# Side-chain edits in a minibinder against a capsid protein

The site on this capsid protein posed a mixed chemical problem. Acidic side chains lay among threonines, amides, exposed loop backbone and scattered nonpolar groups. Covering such a surface strips water from polar atoms, and a binder has to repay that cost with contacts of its own.

Target sequence: MAVSTIDTSFVEEFESGVHMAYQRMGSKLRNTVRNRSGVKNKTTFQKIGKGFATTKARHGSVAPMNLAHTNVNVTLEDYFAGEWVDDLDQLRINHDEMLIAQQSGAYALGRKTDELILNQMTTTTSAHDETSNGITIAWALGLMEAFGNNEVPDDGRRYVVVGWEQWSQLMSLDQFSRAEYVGTNDLPFPSGMTAKRWLGFMWFPHSGLTGMNGSGAAGTTHRECFAYHADAIAHAVGADVSSNMQYHNDKDSYFILNKMQQNSVLIDVEGVFECELKN

Starting minibinder, 92 residues: MSLETFEKFKKMVEDYSEEDQKKAIRLGRKMDKLLKIKGYSDEEIDEVLSELVELLRLKGEKQAEAFEQLIEKFPEEDREVIARLVINFLAQ

Folding the sequences together gives this model.
Amino acid sequence: MAVSTIDTSFVEEFESGVHMAYQRMGSKLRNTVRNRSGVKNKTTFQKIGKGFATTKARHGSVAPMNLAHTNVNVTLEDYFAGEWVDDLDQLRINHDEMLIAQQSGAYALGRKTDELILNQMTTTTSAHDETSNGITIAWALGLMEAFGNNEVPDDGRRYVVVGWEQWSQLMSLDQFSRAEYVGTNDLPFPSGMTAKRWLGFMWFPHSGLTGMNGSGAAGTTHRECFAYHADAIAHAVGADVSSNMQYHNDKDSYFILNKMQQNSVLIDVEGVFECELKN
Amino acid sequence: MSLETFEKFKKMVEDYSEEDQKKAIRLGRKMDKLLKIKGYSDEEIDEVLSELVELLRLKGEKQAEAFEQLIEKFPEEDREVIARLVINFLAQ
Repeated sequence: MAVSTIDTSFVEEFESGVHMAYQRMGSKLRNTVRNRSGVKNKTTFQKIGKGFATTKARHGSVAPMNLAHTNVNVTLEDYFAGEWVDDLDQLRINHDEMLIAQQSGAYALGRKTDELILNQMTTTTSAHDETSNGITIAWALGLMEAFGNNEVPDDGRRYVVVGWEQWSQLMSLDQFSRAEYVGTNDLPFPSGMTAKRWLGFMWFPHSGLTGMNGSGAAGTTHRECFAYHADAIAHAVGADVSSNMQYHNDKDSYFILNKMQQNSVLIDVEGVFECELKN
Repeated sequence: MSLETFEKFKKMVEDYSEEDQKKAIRLGRKMDKLLKIKGYSDEEIDEVLSELVELLRLKGEKQAEAFEQLIEKFPEEDREVIARLVINFLAQ
């Protein structure tokens, strides 16, 4: 009764590569939100407060501007991404196959990261819909106005994530189509991704947005898009990716299970708008 | 959210304004989505959504009591995010 054991140093090499790939390319959204790495179990984010002076501030030194701060806690949870590999020995020997498998694991964990972030954005109560027409200039200007009315910082870190249907609609607007693409150094995404700055927002498409029906429920005729500020939503990750590899006799293949501790939290509903937009 | 639960939401809020009906349906969808990613079963989610519907129609102290009872059913690590979703909805 011989059980093939997988070398621990190989597993550690594999998981290190997954972790590095995740940091570089795993998630489309992680670098558009507040993020924190190396969290052991839980961490705390502070809600960005609006500055104001109080009567007590007039009696001494500069008073704290931030009397309305609220702490928001997030506890990390285990999330898993599995993949099948037919030939583990080729994975050990062939650098290209190793890299591809590590990148596959990183992408899967990054898709989970994006799902967690979007799921938290969905909990906002701010909304700016266009359910009757495609995206118009008037809708976009209204969005800019809504951010201004909520006093959301206008510091280059406002984002709008849309579905590809909405991206096509935006590209049909003369004003948007003429906007310059964001330079590589300013992108929160891997090389080759699309984003444009327009009306003080960075606009980009994402394929993971939920379908809607125009009335707030699930469907296929509309898309749940979001407009947000980086400081209104957060994502935390643990220190390391953990990988486990197991041979499965019934499939004559190896199953690689990548685990990461991560979680997201909505910080400020005034800084995240749900936008139900017609496809 | 199950079709049965969705139809229950619609019936319980049909006397609301059109805008408030949309907000209530969104709350139900948001809760369903939040709980699914946290690993709750469909049965657990439907039970939560049924209690949420009843909570939305209560006022004052009765609503506060129902809210506390709803939140107490969750593990401590889930309570804050669930409570914030409900509180933010009630405050709008």

All structures and binding effects here were computed, and none was measured in an experiment. Each mutant was made from the best design so far, called the baseline, and compared with it.

## V81T

Binder V81, in helix 5, only grazed target Q120. Replacing it with threonine was predicted to be neutral, and the baseline stayed as it was. T81 made the same marginal contact. Threonine is about the size of valine, and its hydroxyl apparently found nothing useful to do here.

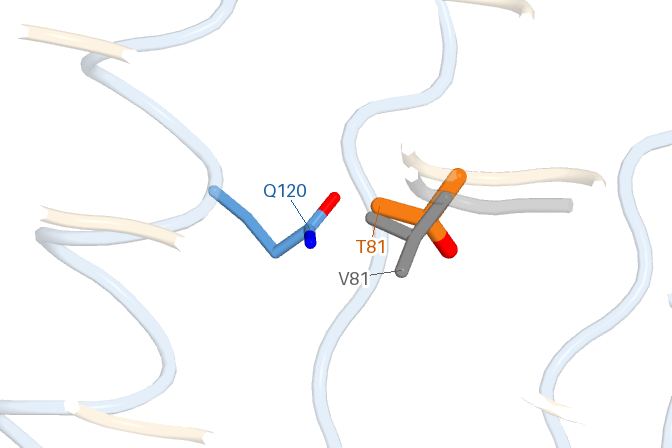
V81T beside target Q120, with the old side chain in gray, the new one in orange and the target in blue. Only one of the repeated predictions is pictured each time, with dashes for its possible hydrogen bonds; the discussion ignores those that don't recur across predictions.

## K22E

In binder helix 2, K22 formed salt bridges with target D129 and E276 and rested against S215. The charge reversal was predicted to diminish binding, so lysine stayed. The mutant could not be placed reliably on the target. A likely reason is that glutamate faced the target's carboxylates, turning attraction into repulsion.

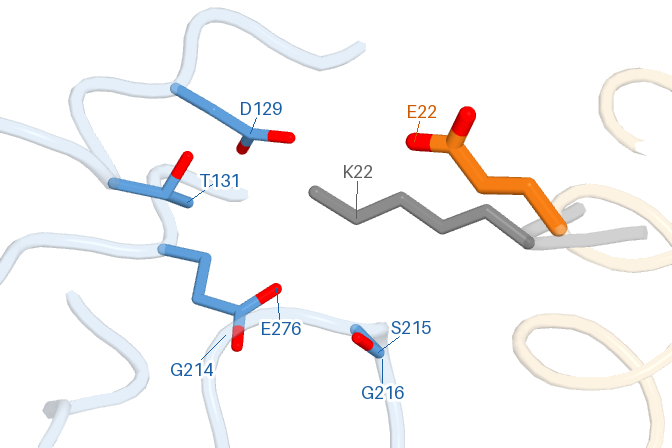
K22E laid onto the baseline's pose, near target D129, S215 and E276.

## F6Y

Binder F6, in helix 1, lay against A217 in a target loop. The predicted effect of tyrosine was positive, and F6Y entered the baseline.

Y6 kept the A217 contact and added a hydrogen bond to target N213. Elsewhere, the backbone of binder K33 gained a hydrogen bond to target N119. Tyrosine may have suited this loop by offering a ring to the alanine and a hydroxyl to its polar neighbours.

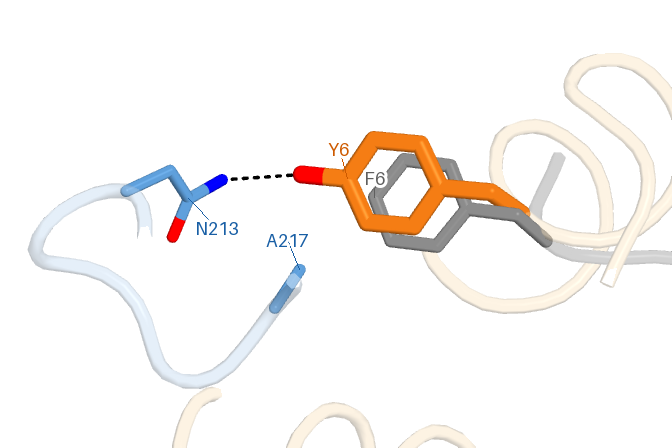
F6Y with target N213 and A217.

## I37Y

I37, in binder helix 2, sat against target E115, L116 and N119. Tyrosine here was predicted to be deleterious and was not kept.

Y37 still touched L116 and N119 but exchanged E115 for target Y79. Binder E80 gained contacts with target N73, and binder N88 with target V269, while the binder's K33 backbone lost its bond to N119. The bulky ring may have shifted the binder into a poorer fit, though the contacts alone did not settle this.

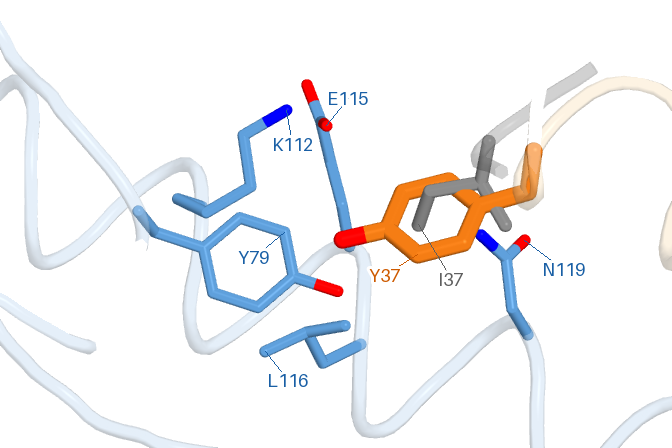
I37Y among target Y79, E115, L116 and N119.

## V81I

Binder V81, with its glancing contact to target Q120, was enlarged to isoleucine. This edit was predicted to diminish binding, and valine remained.

I81 brushed target Q120 and T123 without settling against either, and the bond from the binder's K33 backbone to target N119 disappeared. Since the similarly sized threonine had been tolerated, the extra bulk was a plausible cause.

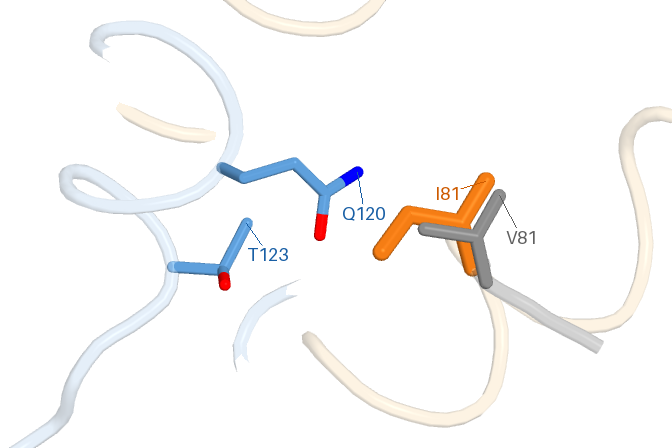
V81I with target Q120 and T123.

## I37Q

Glutamine replaced binder I37, the helix 2 residue lying against target E115, L116 and N119. The edit was predicted to boost binding, and the baseline became F6Y/I37Q.

Q37 stayed against L116 and N119 and also hydrogen-bonded to N119. Binder K33 gained a hydrogen bond to target T122 and lost its backbone bond to N119, so that loss alone was unlikely to explain the I37Y and V81I results. Glutamine probably suited this partly polar patch because it is slim and flexible with a polar tip, whereas the isoleucine side chain cannot hydrogen-bond and tyrosine carries its hydroxyl on a large, rigid ring.

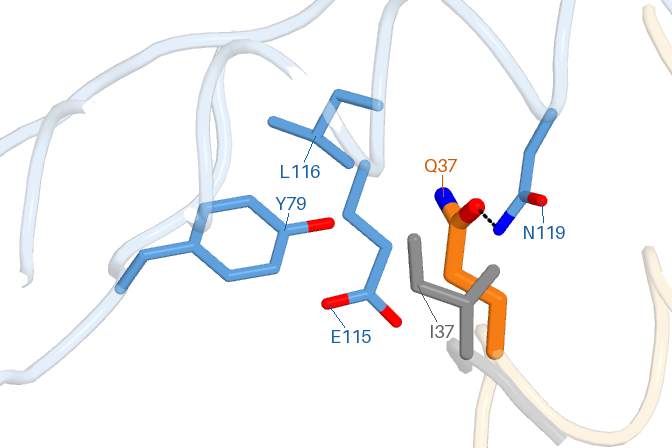
I37Q alongside target Y79, E115, L116 and N119.

## L85H

L85, in binder helix 5, leaned on target T123. The predicted effect of histidine was strongly negative, and leucine was retained. No dependable bound structure emerged. Leucine may have provided a close nonpolar fit that a flat, polar imidazole could not reproduce, or it may have supported the binder's own fold.

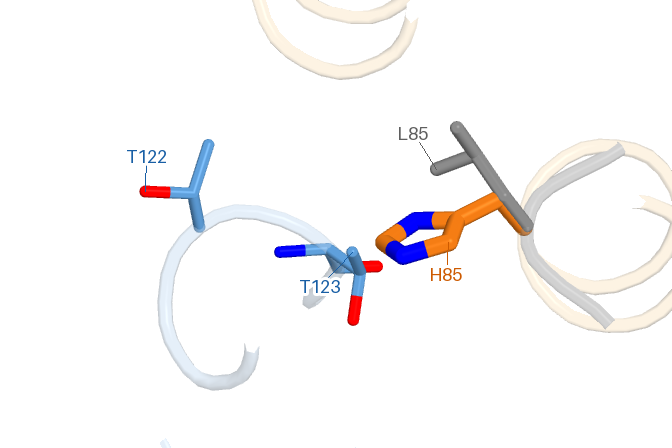
L85H superimposed on the baseline's pose, beside target T122 and T123.

## Y6L

In the current baseline, binder Y6 touched target A217, although its hydrogen bond to N213 was no longer seen. Leucine was predicted to be deleterious, so tyrosine stayed.

L6 also touched A217, which left the difference unexplained by contacts. A broad ring with a polar edge may have covered the loop better, consistent with tyrosine ranking above both leucine and phenylalanine.

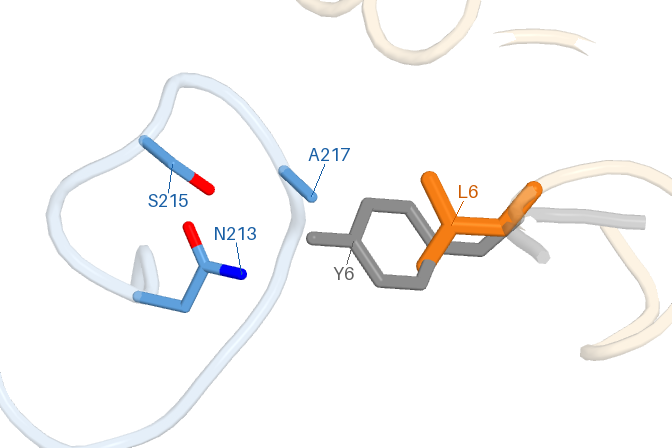
Y6L near target N213, S215 and A217.

## K30M

Binder K30, in helix 2, lay against target T122, hydrogen-bonded to the backbone of T124 and formed a salt bridge with E274. Methionine was predicted to diminish binding sharply and was set aside.

The mutant's position on the target was uncertain. Methionine has much of lysine's reach but lacks its ammonium group, which suggested that the charged, hydrogen-bonding tip was the important part.

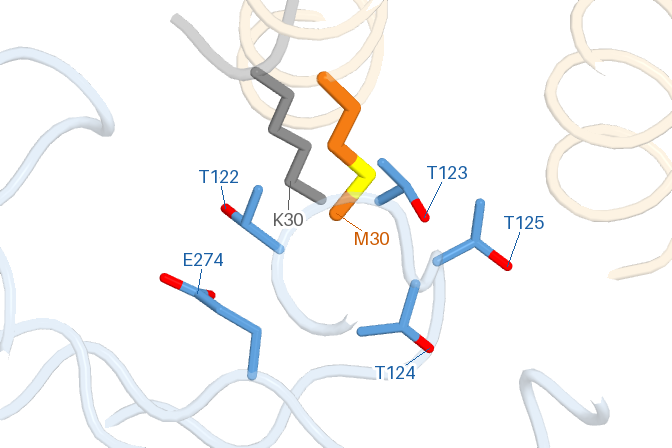
K30M with target T122, T124 and E274.

## E77K

Binder E77, in helix 5, had no consistent contact with the target. Lysine was predicted to be beneficial, making F6Y/I37Q/E77K the baseline.

K77 formed a salt bridge with target E77, which shares its number by coincidence. That target glutamate also lay near binder D78, so the edit probably both added an attraction and eased a local excess of negative charge. A position without contacts can still be within reach of a charged partner.

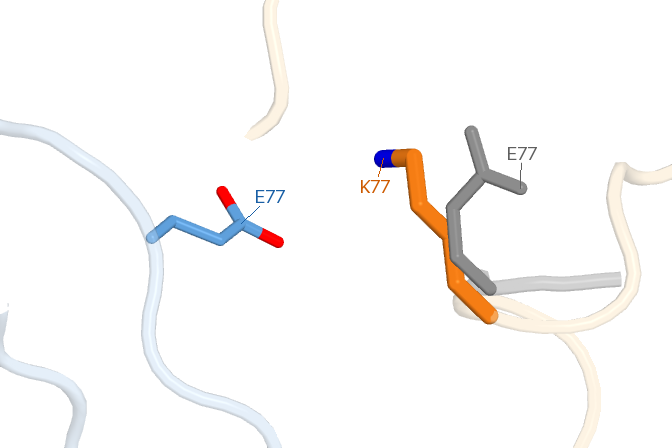
Binder edit E77K opposite target E77.

## E68N

E68, in binder helix 4, made no lasting contact with the target either. Asparagine was predicted to leave binding about the same and was not carried forward. N68 likewise found no steady partner, so this charge was probably too peripheral to matter much.

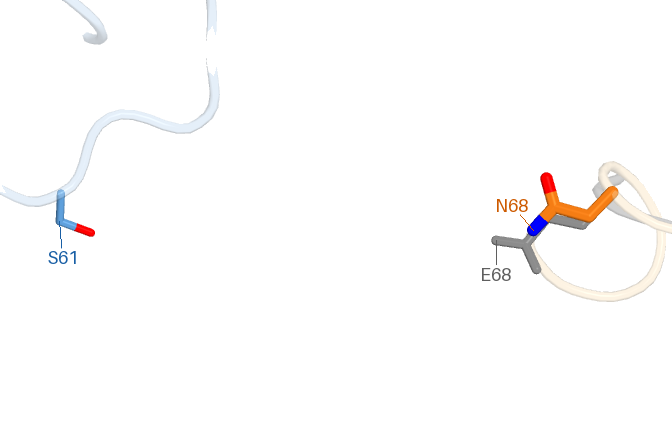
E68N with target S61.

## K30S

Serine replaced binder K30, which had engaged target T122, the T124 backbone and E274. The predicted effect was large and negative, and the baseline kept lysine.

S30 hydrogen-bonded to the backbone of T122 and touched target T123, but the E274 salt bridge was gone. Binder I87 gained a contact with target P64, while binder I25, R26 and R29 lost their links to target A217, E276 and T210, respectively. Together with K30M, this suggested that neither length nor polarity sufficed alone, and that a long cationic side chain helped seat helix 2.

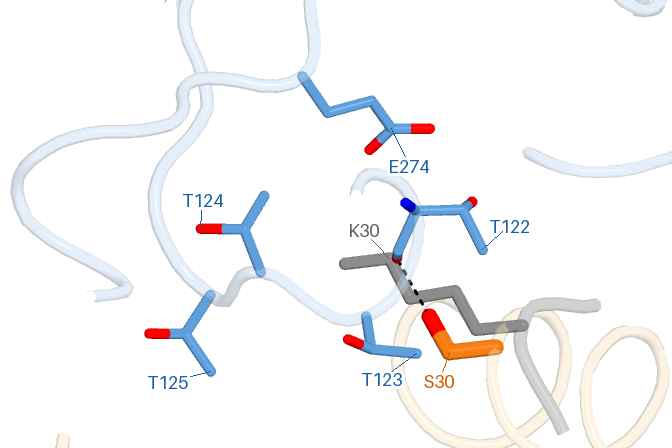
K30S beside target T122, T123, T124 and E274.

## R26F

R26, in binder helix 2, formed salt bridges with target D129, E274 and E276 and lay against G216 and E274. Phenylalanine was predicted to be highly deleterious, so arginine remained.

The modelled complex was too uncertain for new contacts to be read. Arginine can share its charge and hydrogen bonds among neighbouring carboxylates, whereas a phenyl ring would probably have shielded them from water without compensation.

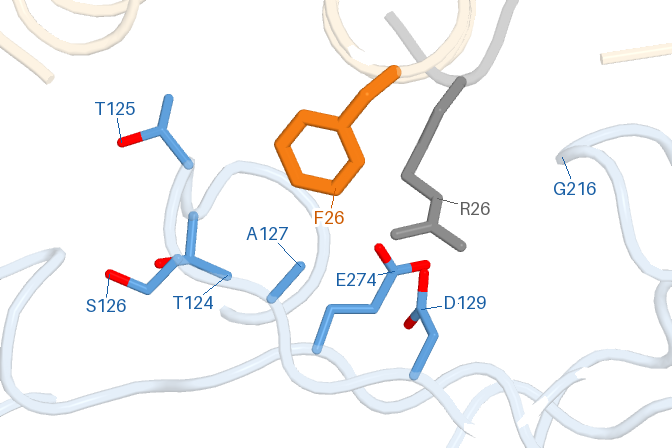
R26F with target D129, G216 and E274.

## Q92R

Binder Q92, in the loop at the C-terminus, rested on target T125. Arginine was predicted to diminish binding greatly and was not adopted.

R92 held no stable target contact, and binder E80 lost its hydrogen bond to target N73. These modest changes did not readily explain so large an effect. Unlike K77, however, this added positive charge found no acidic partner on the target.

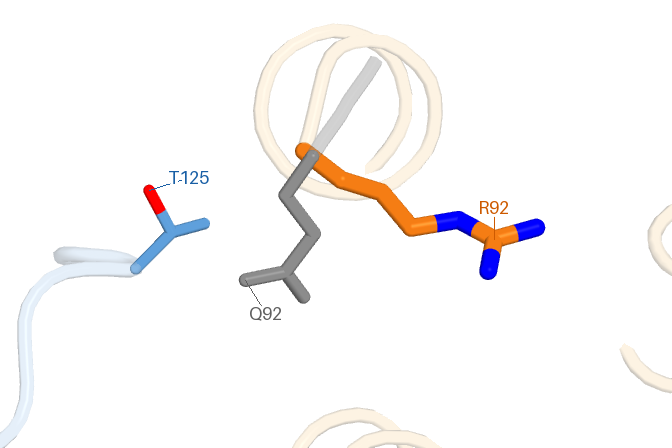
Q92R next to target T125.

## The resulting design: F6Y/I37Q/E77K

Best design overall: MSLETYEKFKKMVEDYSEEDQKKAIRLGRKMDKLLKQKGYSDEEIDEVLSELVELLRLKGEKQAEAFEQLIEKFPEKDREVIARLVINFLAQ

With F6Y/I37Q/E77K, the binder ranked far above the start in predicted binding, and its interface was modelled with confidence. Binder Y6 lay against target A217, and binder K77 paired with target E77. Binder Q37 still touched target L116 and N119, but its hydrogen bond now went to Y79, so its amide appeared to have a choice of partners.

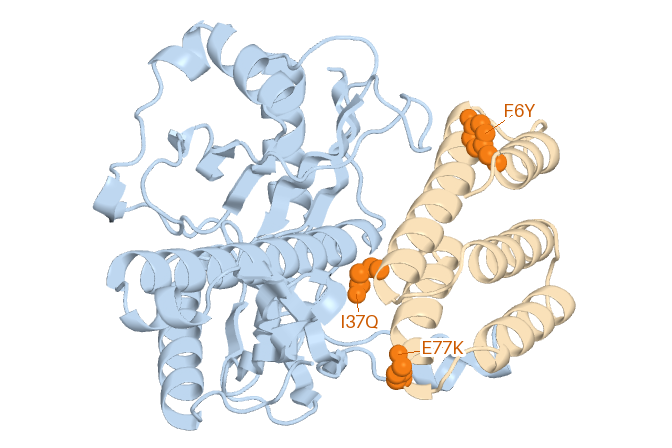
The whole final complex, with the target in pale blue, the binder in pale orange and the F6Y/I37Q/E77K side chains as orange spheres.

## What this target wants from a binder

The predictions favored long, positively charged side chains along binder helix 2, where K22, R26, R29, K30 and K33 met the acidic patch of target D129, E224, E274 and E276. Edits supported this at positions 22, 26 and 30, while the case for R29 and K33 rested on modelled contacts alone. A lysine at binder position 77 extended the same charge matching to helix 5.

Around that core, the preferred binder residues were tyrosine at 6, a flexible amide at 37, a valine-sized side chain at 81, leucine at 85 and glutamine at 92. The predictions argued against removing or reversing the helix 2 charges, adding bulk at 81, placing a large ring at 37 or a polar ring at 85, and putting arginine at the C-terminus. They favored positive charge where it could reach a target carboxylate.